Side-chain changes in a nanobody designed against a Roadblock/LAMTOR2 domain-containing protein

A histidine on a helix near the N terminus, capable of both ring packing and hydrogen bonding, was the most distinctive residue of the site. The target was a Roadblock/LAMTOR2 domain-containing protein from Acidithiobacillaceae, and the binder was a 119-residue nanobody (VHH). All structures and binding outcomes described here were computed, and none was measured.

Target sequence: MSPERFHELTTQLHTASAQVEGTALISTDGAILYQEGETVADAGLIGIAGAAVMRLAEHIGSGLAECPAQEITIRCEKHAALFMPMGPGTLLMVVLPADADTRILAQPIMAFVEPQGAC

Starting nanobody: QVQLAETGGGLVQPGGARTLSCAASESILSFLILGWYRQAPGKPRELVAEIKRDGRIKYGDSLKGRFTISRDNAANTVNLQMNNLAPEDTALYYCNAFIETGDVWRGYWGQGTQVTVSS

Structure prediction before any mutation:
């Protein structure tokens, strides 16, 4: 994903929801590639946590339907984080308030996901 | 940290014109994308106009032809010329910038400037 493509994505997220607090693109190696807005954790922890979430989702998805998980939402008292695979080696994190509806973001995000084959 | 400050908002008569300016704390030539967005109360934020470093411009679907975005390098601002304003243009207008800092691409928003078109 290019930086211009990431900016287009974050613009679409803000169009879809006024509640988006922050957005980050994370490599599966744990590095943060792109970031917009405010996040609730430091960059190192976001990278490590994102990689761990992706690995867990892959294991669970393989066990349930032999397919990767399409999204994970982690919901805490004050915030929620939506995680979605974006293509080879990349994961998107979107931070929202705890009561936000993360499902309205799925359509805008899917337009930016690189194809990974049918499931 | 980049700071963005919008000016030029206020009350305007229908059919009137107004120019908004966004001043940046860094050179506007360093930004990959500079843009204007707007948000009416209770509605999602929407693209008004954006200009890329290479000069490519994009306008929101319903705004093309009435609004013009430009960069003023001498003043270090990105400007939005708005013509033939209607009550539907009443909104809080935000400046947005996207830049690379170190190895991370970052997005920034201004605080917004209110444009109110009286009926």
């Amino acid at each position: 994903m290019s930086p211009e493509r990431f900016h287009e994505l974050t613009t679409q997220l803000h169009t879809a929801s006024a509640q988006v607090e922050g957005t980050a693109l994370i490599s599966t190696d744990g590095a943060i590639l792109y970031q917009e807005g405010e996040t609730v954790a430091d960059a190192g922890l976001i990278g490590i946590a994102g990689a761990a979430v992706m690995r867990l989702a892959e294991h669970i998805g393989s066990g349930l339907a032999e397919c990767p998980a399409q999204e994970i939402t982690i919901r805490c008292e004050k915030h929620a984080a939506l995680f979605m695979p974006m293509g080879p080696g990349t994961l998107l994190m979107v931070v929202l308030p705890a009561d936000a509806d993360t499902r309205i973001l799925a359509q805008p995000i899917m337009a930016f996901v690189e194809p990974q084959g049918a499931c | 940290q980049v700071q963005l400050a919008e000016t030029g908002g206020g009350l305007v008569q229908p059919g009137g014109a107004r120019t908004l300016s966004c001043a940046a704390s860094e050179s506007i030539l360093s930004f990959l994308i500079l843009g204007w967005y707007r948000q009416a109360p209770g509605k999602p934020r929407e693209l008004v106009a954006e200009i890329k470093r290479d000069g490519r411009i994009k306008y929101g679907d319903s705004l093309k032809g009435r609004f013009t975005i430009s960069r003023d390098n001498a003043a270090n601002t990105v400007n939005l010329q708005m013509n033939n304003l209607a009550p539907e243009d009443t909104a809080l207008y935000y400046c947005n910038a996207f830049i690379e800092t170190g190895d991370v691409w970052r997005g920034y928003w201004g605080q917004g400037t209110q444009v109110t078109v009286s009926s």

Residues were numbered sequentially along each chain, without an antibody numbering scheme. Each candidate was made from, and compared with, the best design so far, termed the template. The first template was the starting nanobody, which could not be placed reliably on the target.

(1) Following L32T in CDR1 and N96H, F98Y and R106Y in CDR3, predicted affinity for the target decreased, with the template as reference. The mutations added hydroxyl groups and an imidazole and removed a positive charge. Neither design had a dependable pose, so contacts could not explain the result.

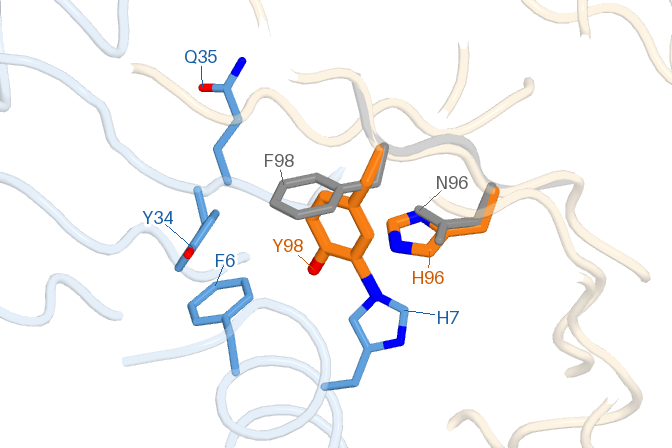
Binder mutations F98Y and N96H, with the old binder laid onto the new pose, old side chains in gray, new ones in orange and target F6, H7, Y34 and Q35 in blue. Here and below, any dashes link polar atoms that lie close in one sampled model; the text goes by what most predictions agree on, which may be fewer bonds.

(2) R106S and G107E seemed to diminish predicted affinity. Together they made CDR3 more negative and replaced a flexible glycine, but the binding mode remained unresolved, and neither was kept.

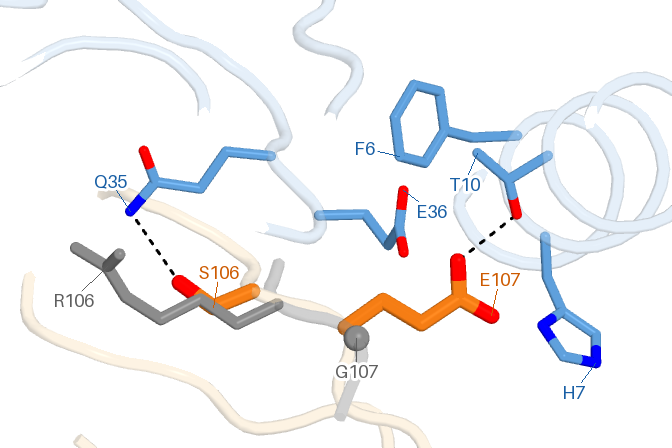
Binder G107E and R106S with target F6, H7, T10, Q35 and E36.

(3) After F98I and G107Q, the binder was predicted to show a loss in affinity relative to the template. CDR3 exchanged an aromatic ring for a branched aliphatic group and its glycine for a long amide. No reliable interface emerged.

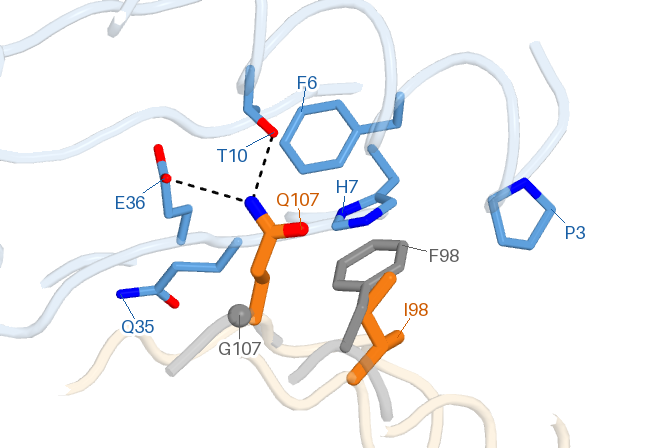
Binder G107Q and F98I with target P3, F6, H7, T10, Q35 and E36.

(4) Computed affinity following L32K and W105F fell below that of the template. The first mutation put a charge in place of a hydrophobic CDR1 residue, and the second shrank a CDR3 ring. Without a trustworthy pose, no contact could be held responsible.

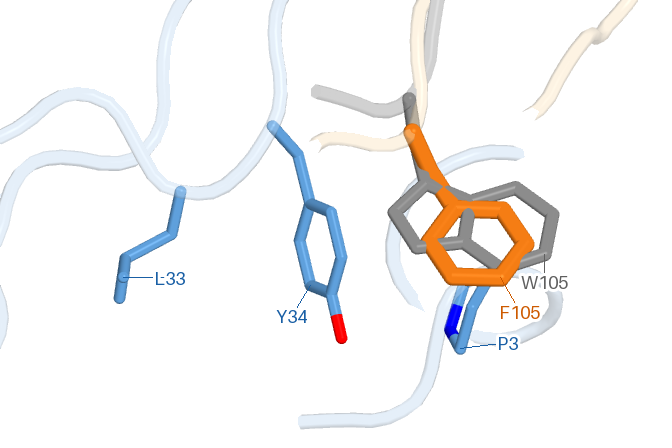
Binder W105F with target P3, L33 and Y34.

(5) I33P, F98M, V104G and G107N appeared to weaken modelled binding. Proline restricted the CDR1 backbone, while CDR3 lost a ring, gained one glycine and gave up another. Loop shape may have suffered, although the placement was too uncertain to tell.

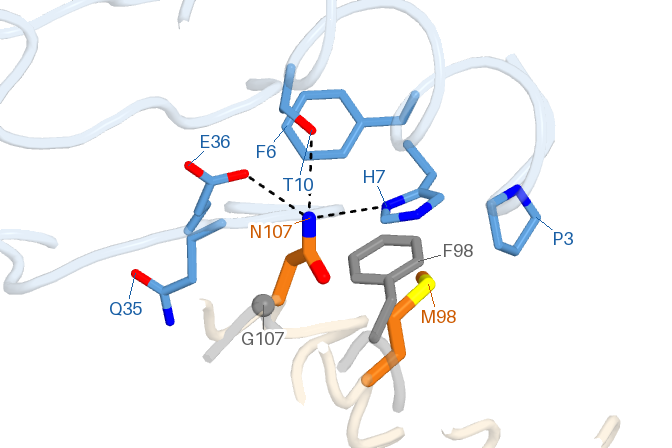
Binder G107N and F98M with target P3, F6, H7, T10, Q35 and E36.

(6) After F98S and G107N, the binder was expected to show lower affinity than the template. Small polar side chains replaced both a large hydrophobic group and a glycine in CDR3, and the binder again found no well-defined position.

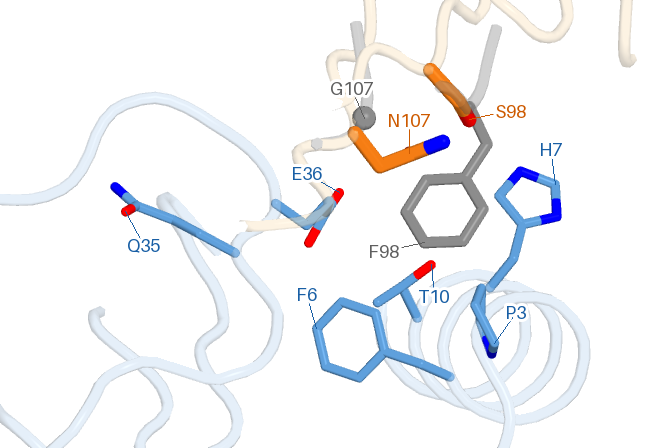
Binder G107N and F98S with target P3, F6, H7, T10, Q35 and E36.

(7) Predicted affinity following L32F, N96I, W105F and R106H decreased relative to the template. A new ring in CDR1 and a less charged CDR3 yielded no interpretable contacts, and the starting nanobody remained the template.

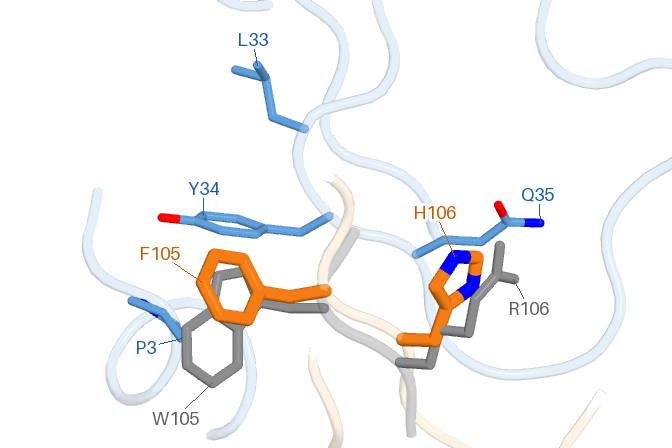
Binder W105F and R106H with target P3, L33, Y34 and Q35.

(8) F98Q and W105I seemed to reduce computed affinity. They removed two aromatic side chains from CDR3, and with them possibly useful packing surface, but no secure pose was available to test that reading.

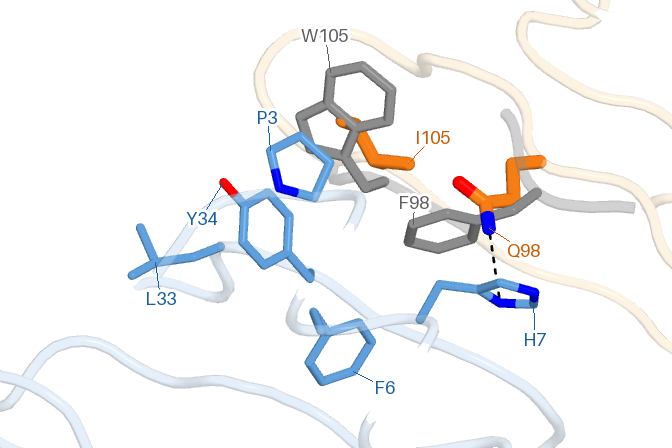
Binder W105I and F98Q with target P3, F6, H7, L33 and Y34.

(9) After F31I and R106Y, the binder showed a large predicted gain in affinity over the template. It now adopted a well-defined pose, in which Y106 of CDR3 lay against Q35 on a target strand. Binder I31, in CDR1, made no persistent contact. A flat, neutral ring may have suited the glutamine, but an indirect effect of F31I was also possible. This candidate became the template.

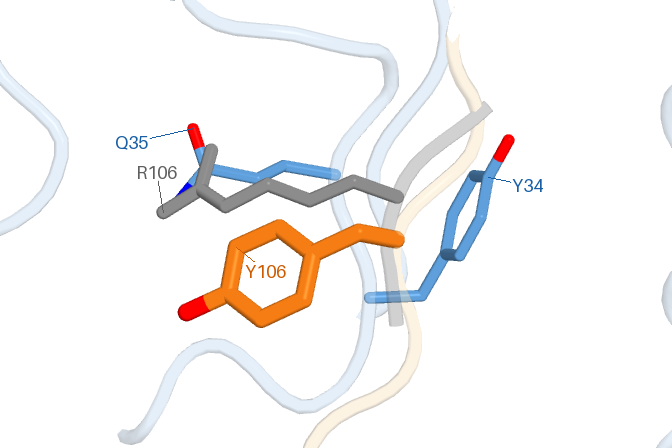
Binder R106Y with target Y34 and Q35.

(10) Modelled affinity following L29A and Y106T decreased, with the new template as reference. Binder position 29, in CDR1, had no lasting contact in either form, while T106 touched target E36 and G37 as well as Q35. Elsewhere, gains included a hydrogen bond from binder Y37 to target T11, but binder K52, F98 and W105 lost their packing with target E4, Y34 and S2, respectively. This mixed exchange gave no clear explanation, and the candidate was discarded.

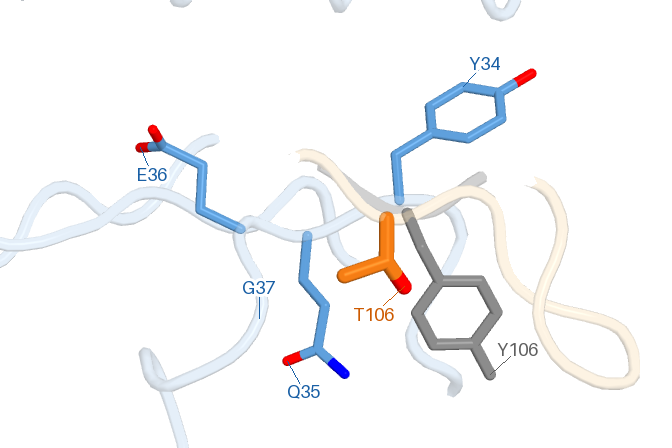
Binder Y106T with target Y34, Q35, E36 and G37.

(11) I33Q and F98Q seemed to diminish predicted affinity sharply. In the template, I33 of CDR1 had rested on target E4 and H7, and F98 of CDR3 had sat among target P3, F6, H7 and Y34. With the two glutamines, the binder could no longer be placed reliably. Polar amides were probably poor partners for this ring-rich patch, though their separate effects were unknown.

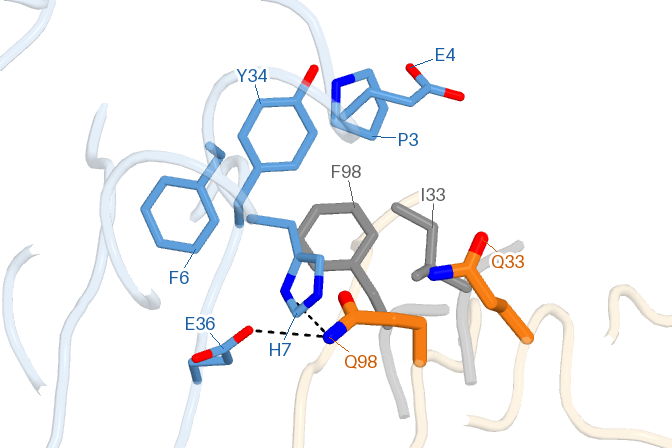
Binder F98Q and I33Q with target P3, E4, F6, H7, Y34 and E36.

(12) After Y106F and G107N, the binder was predicted to show a large loss in affinity relative to the template. Binder F106 still lay against target Q35. Binder N107 kept the glycine's backbone hydrogen bonds to target Q35 and G37, and added a hydrogen bond to target T10 and contact with E36. However, binder L32 parted from target P3, and binder I33 and K52 from target E4. Making room for the asparagine may have shifted the binder on the helix at a cost that the new contacts did not repay.

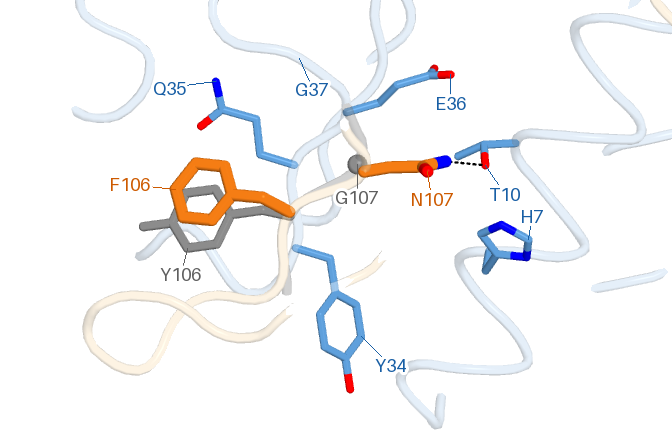
Binder G107N and Y106F with target H7, T10, Y34, Q35, E36 and G37.

(13) Computed affinity following D103Y and V104M fell far below that of the template. In CDR3, D103 had only grazed target L33, and V104 had brushed target I32, L33 and Y34. With the larger side chains, the pose became uncertain. Such light contacts hardly explained so large a loss, which may have reflected crowding or an altered loop.

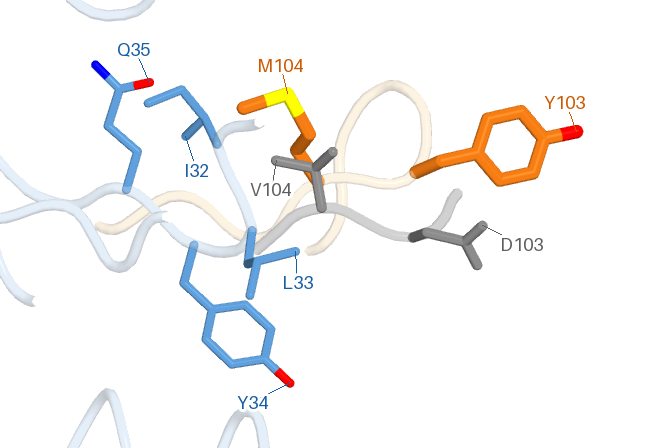
Binder V104M and D103Y with target I32, L33, Y34 and Q35.

(14) Y106R and Y108S appeared to lower predicted affinity. Binder R106 formed a hydrogen bond to target Q35 in place of ring packing, and S108 lacked its predecessor's contact with target G37. Binder Q1, L32 and K52 also lost touch with target E38, P3 and E4, respectively. The lost packing apparently outweighed new contacts from binder Y37 to target T11 and from binder V104 to target Y34. The template was unchanged.

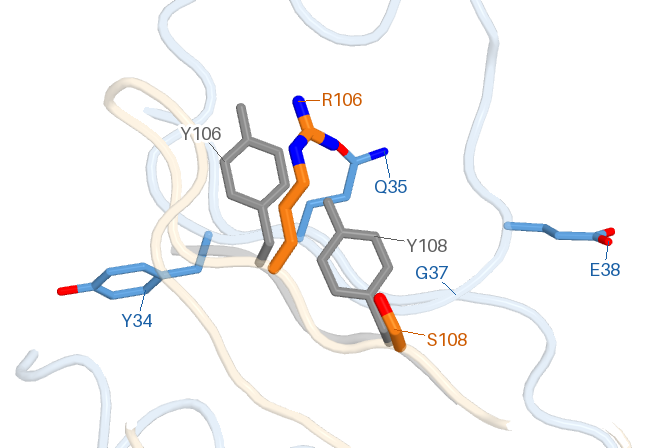
Binder Y106R and Y108S with target Y34, Q35, G37 and E38.

(15) After I28V, K52F, I99L and Y106T, the binder was predicted to show a gain in affinity over the template. Binder T106 kept the packing against target Q35 and added a hydrogen bond to it, as suited a side chain bearing both methyl and hydroxyl groups. In CDR2, F52 lay against target E4 as the lysine had, while binder positions 28 and 99 remained without stable contacts. Binder Y37 gained hydrogen bonds to target H7 and T11, and binder E50 gained one to H7, although contacts of binder Q1, L32 and R45 were lost. The bonds around the histidine may have supplied the benefit. Y106T had also appeared in the unsuccessful candidate 10 and could not be credited alone. All four mutations were carried forward.

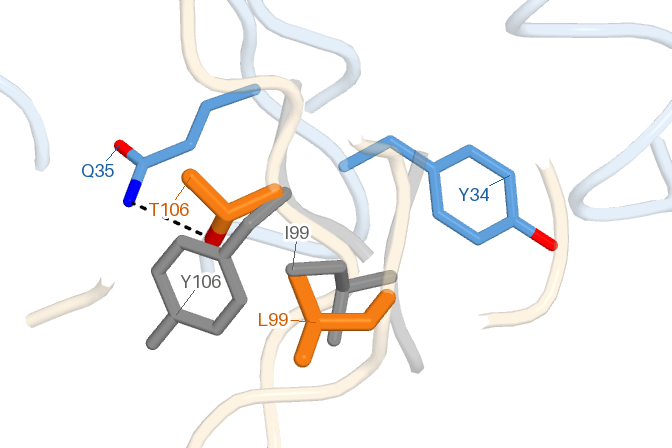
Binder Y106T and I99L with target Y34 and Q35.

(16) Predicted affinity following L34I and T101Q increased, with the template as reference. Neither binder position, in CDR1 and CDR3 respectively, consistently touched the target before or after. The one new contact was between binder V104 and target I32, a hydrophobic pairing that suggested an indirect adjustment of CDR3. Both mutations entered the template.

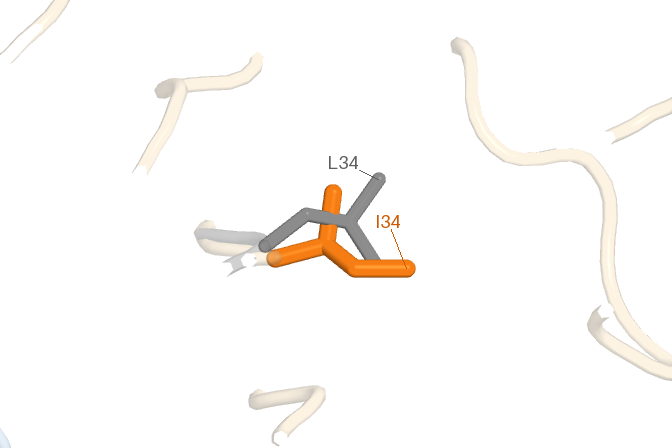
Binder L34I, with no target residue close enough to be drawn.

(17) I33R and V104Y seemed to diminish modelled affinity greatly. Binder I33 had packed against target E4 and H7, and binder V104 against target I32 and Q35, but no dependable pose survived their replacement. Although arginine could in principle have paired with target E4, one or both sites probably fitted a compact, branched side chain better.

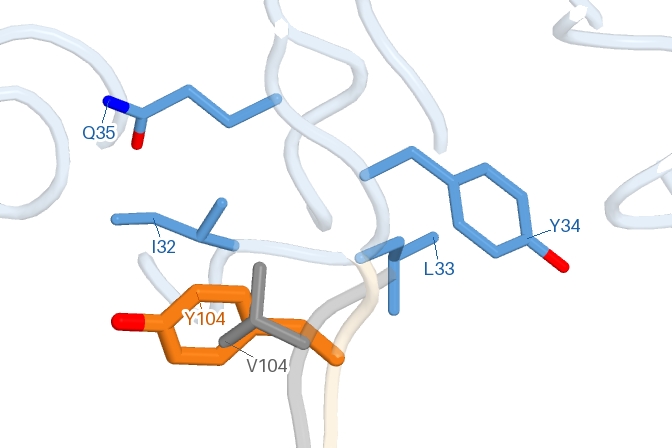
Binder V104Y with target I32, L33, Y34 and Q35.

(18) After F98S and T106S, the binder showed a large computed loss in affinity relative to the template. Where binder F98 had covered target P3, F6 and H7, serine only just reached H7. Binder S106 retained the hydrogen bond to target Q35 but not the packing, consistent with its missing methyl group, and binder I33 lost contact with target E4. Reduced nonpolar contact was the likely cause.

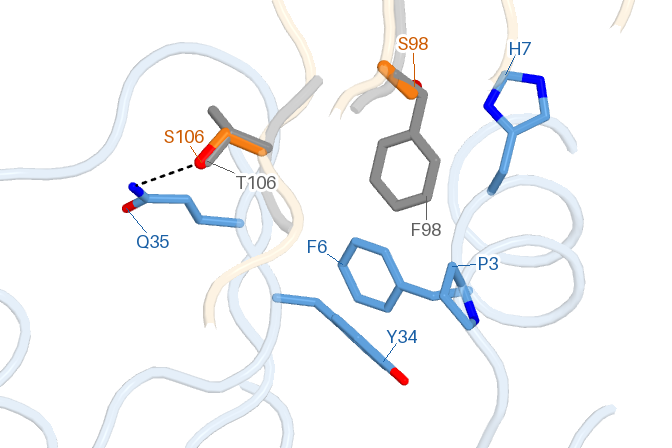
Binder F98S and T106S with target P3, F6, H7, Y34 and Q35.

(19) Predicted affinity following F98L and T106R decreased relative to the template. Binder L98 held on to target P3 but not F6 or H7, and R106 hydrogen-bonded to target Q35 without packing against it. Binder V104 moved from target Q35 to Y34. The loss was milder than for candidate 18, perhaps because leucine partly stood in for the ring, although position 106 differed too.

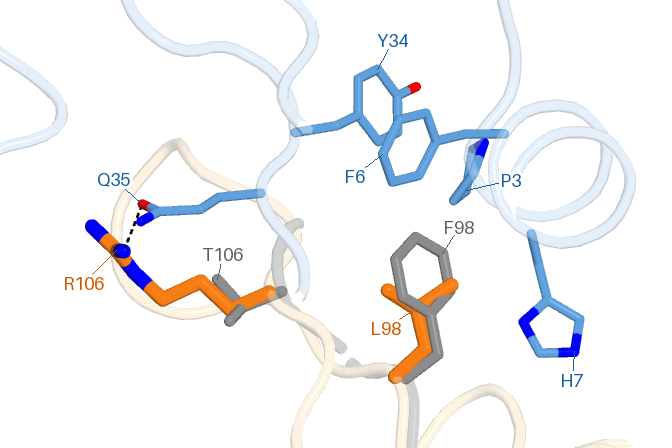
Binder F98L and T106R with target P3, F6, H7, Y34 and Q35.

The best design overall was candidate 16, which differed from the start by I28V, F31I, L34I, K52F, I99L, T101Q and R106T. It was predicted to bind far better than the starting nanobody, through a confidently modelled interface.

Final nanobody: QVQLAETGGGLVQPGGARTLSCAASESVLSILIIGWYRQAPGKPRELVAEIFRDGRIKYGDSLKGRFTISRDNAANTVNLQMNNLAPEDTALYYCNAFLEQGDVWTGYWGQGTQVTVSS

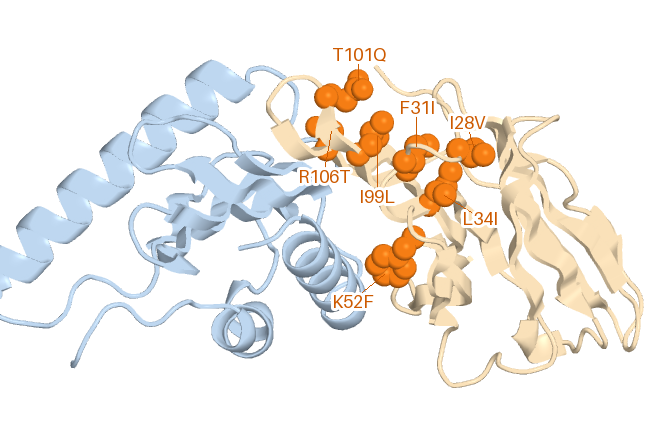
The whole final complex, with the target in pale blue, the binder in pale orange and side chains that differ from the start as orange spheres.

On the target helix, the predictions favored hydrophobic packing combined with polar partners. Binder F98 covered target P3, F6 and H7, binder I33 met E4 and H7, and binder F52 and P44 rested on E4 and T15, respectively. Binder Y37 and E50 hydrogen-bonded to target H7, with Y37 also reaching T11, and binder R56 formed a salt bridge with target E4. These polar partners were never varied, so their importance was inferred from the structure alone.

Along the target strand, the predictions favored backbone pairing with CDR3. Binder W105 made backbone hydrogen bonds with target L33 and Q35 and packed against P3 and Y34, while binder G107 paired with the backbone of Q35. Binder V104 lay against target I32 and Q35, and framework W109 engaged target E36. At binder position 106, the improved designs carried tyrosine or threonine packed against target Q35, though neither was sufficient in every setting.

The predictions disfavored every candidate that replaced binder I33, F98, V104, W105 or G107, although none of these changes was tested alone, and a hydrogen bond gained at the expense of packing was no assurance of benefit. On balance, they favored phenylalanine at 98, tryptophan at 105, compact branched hydrophobic residues at 33 and 104, and no side chain at 107.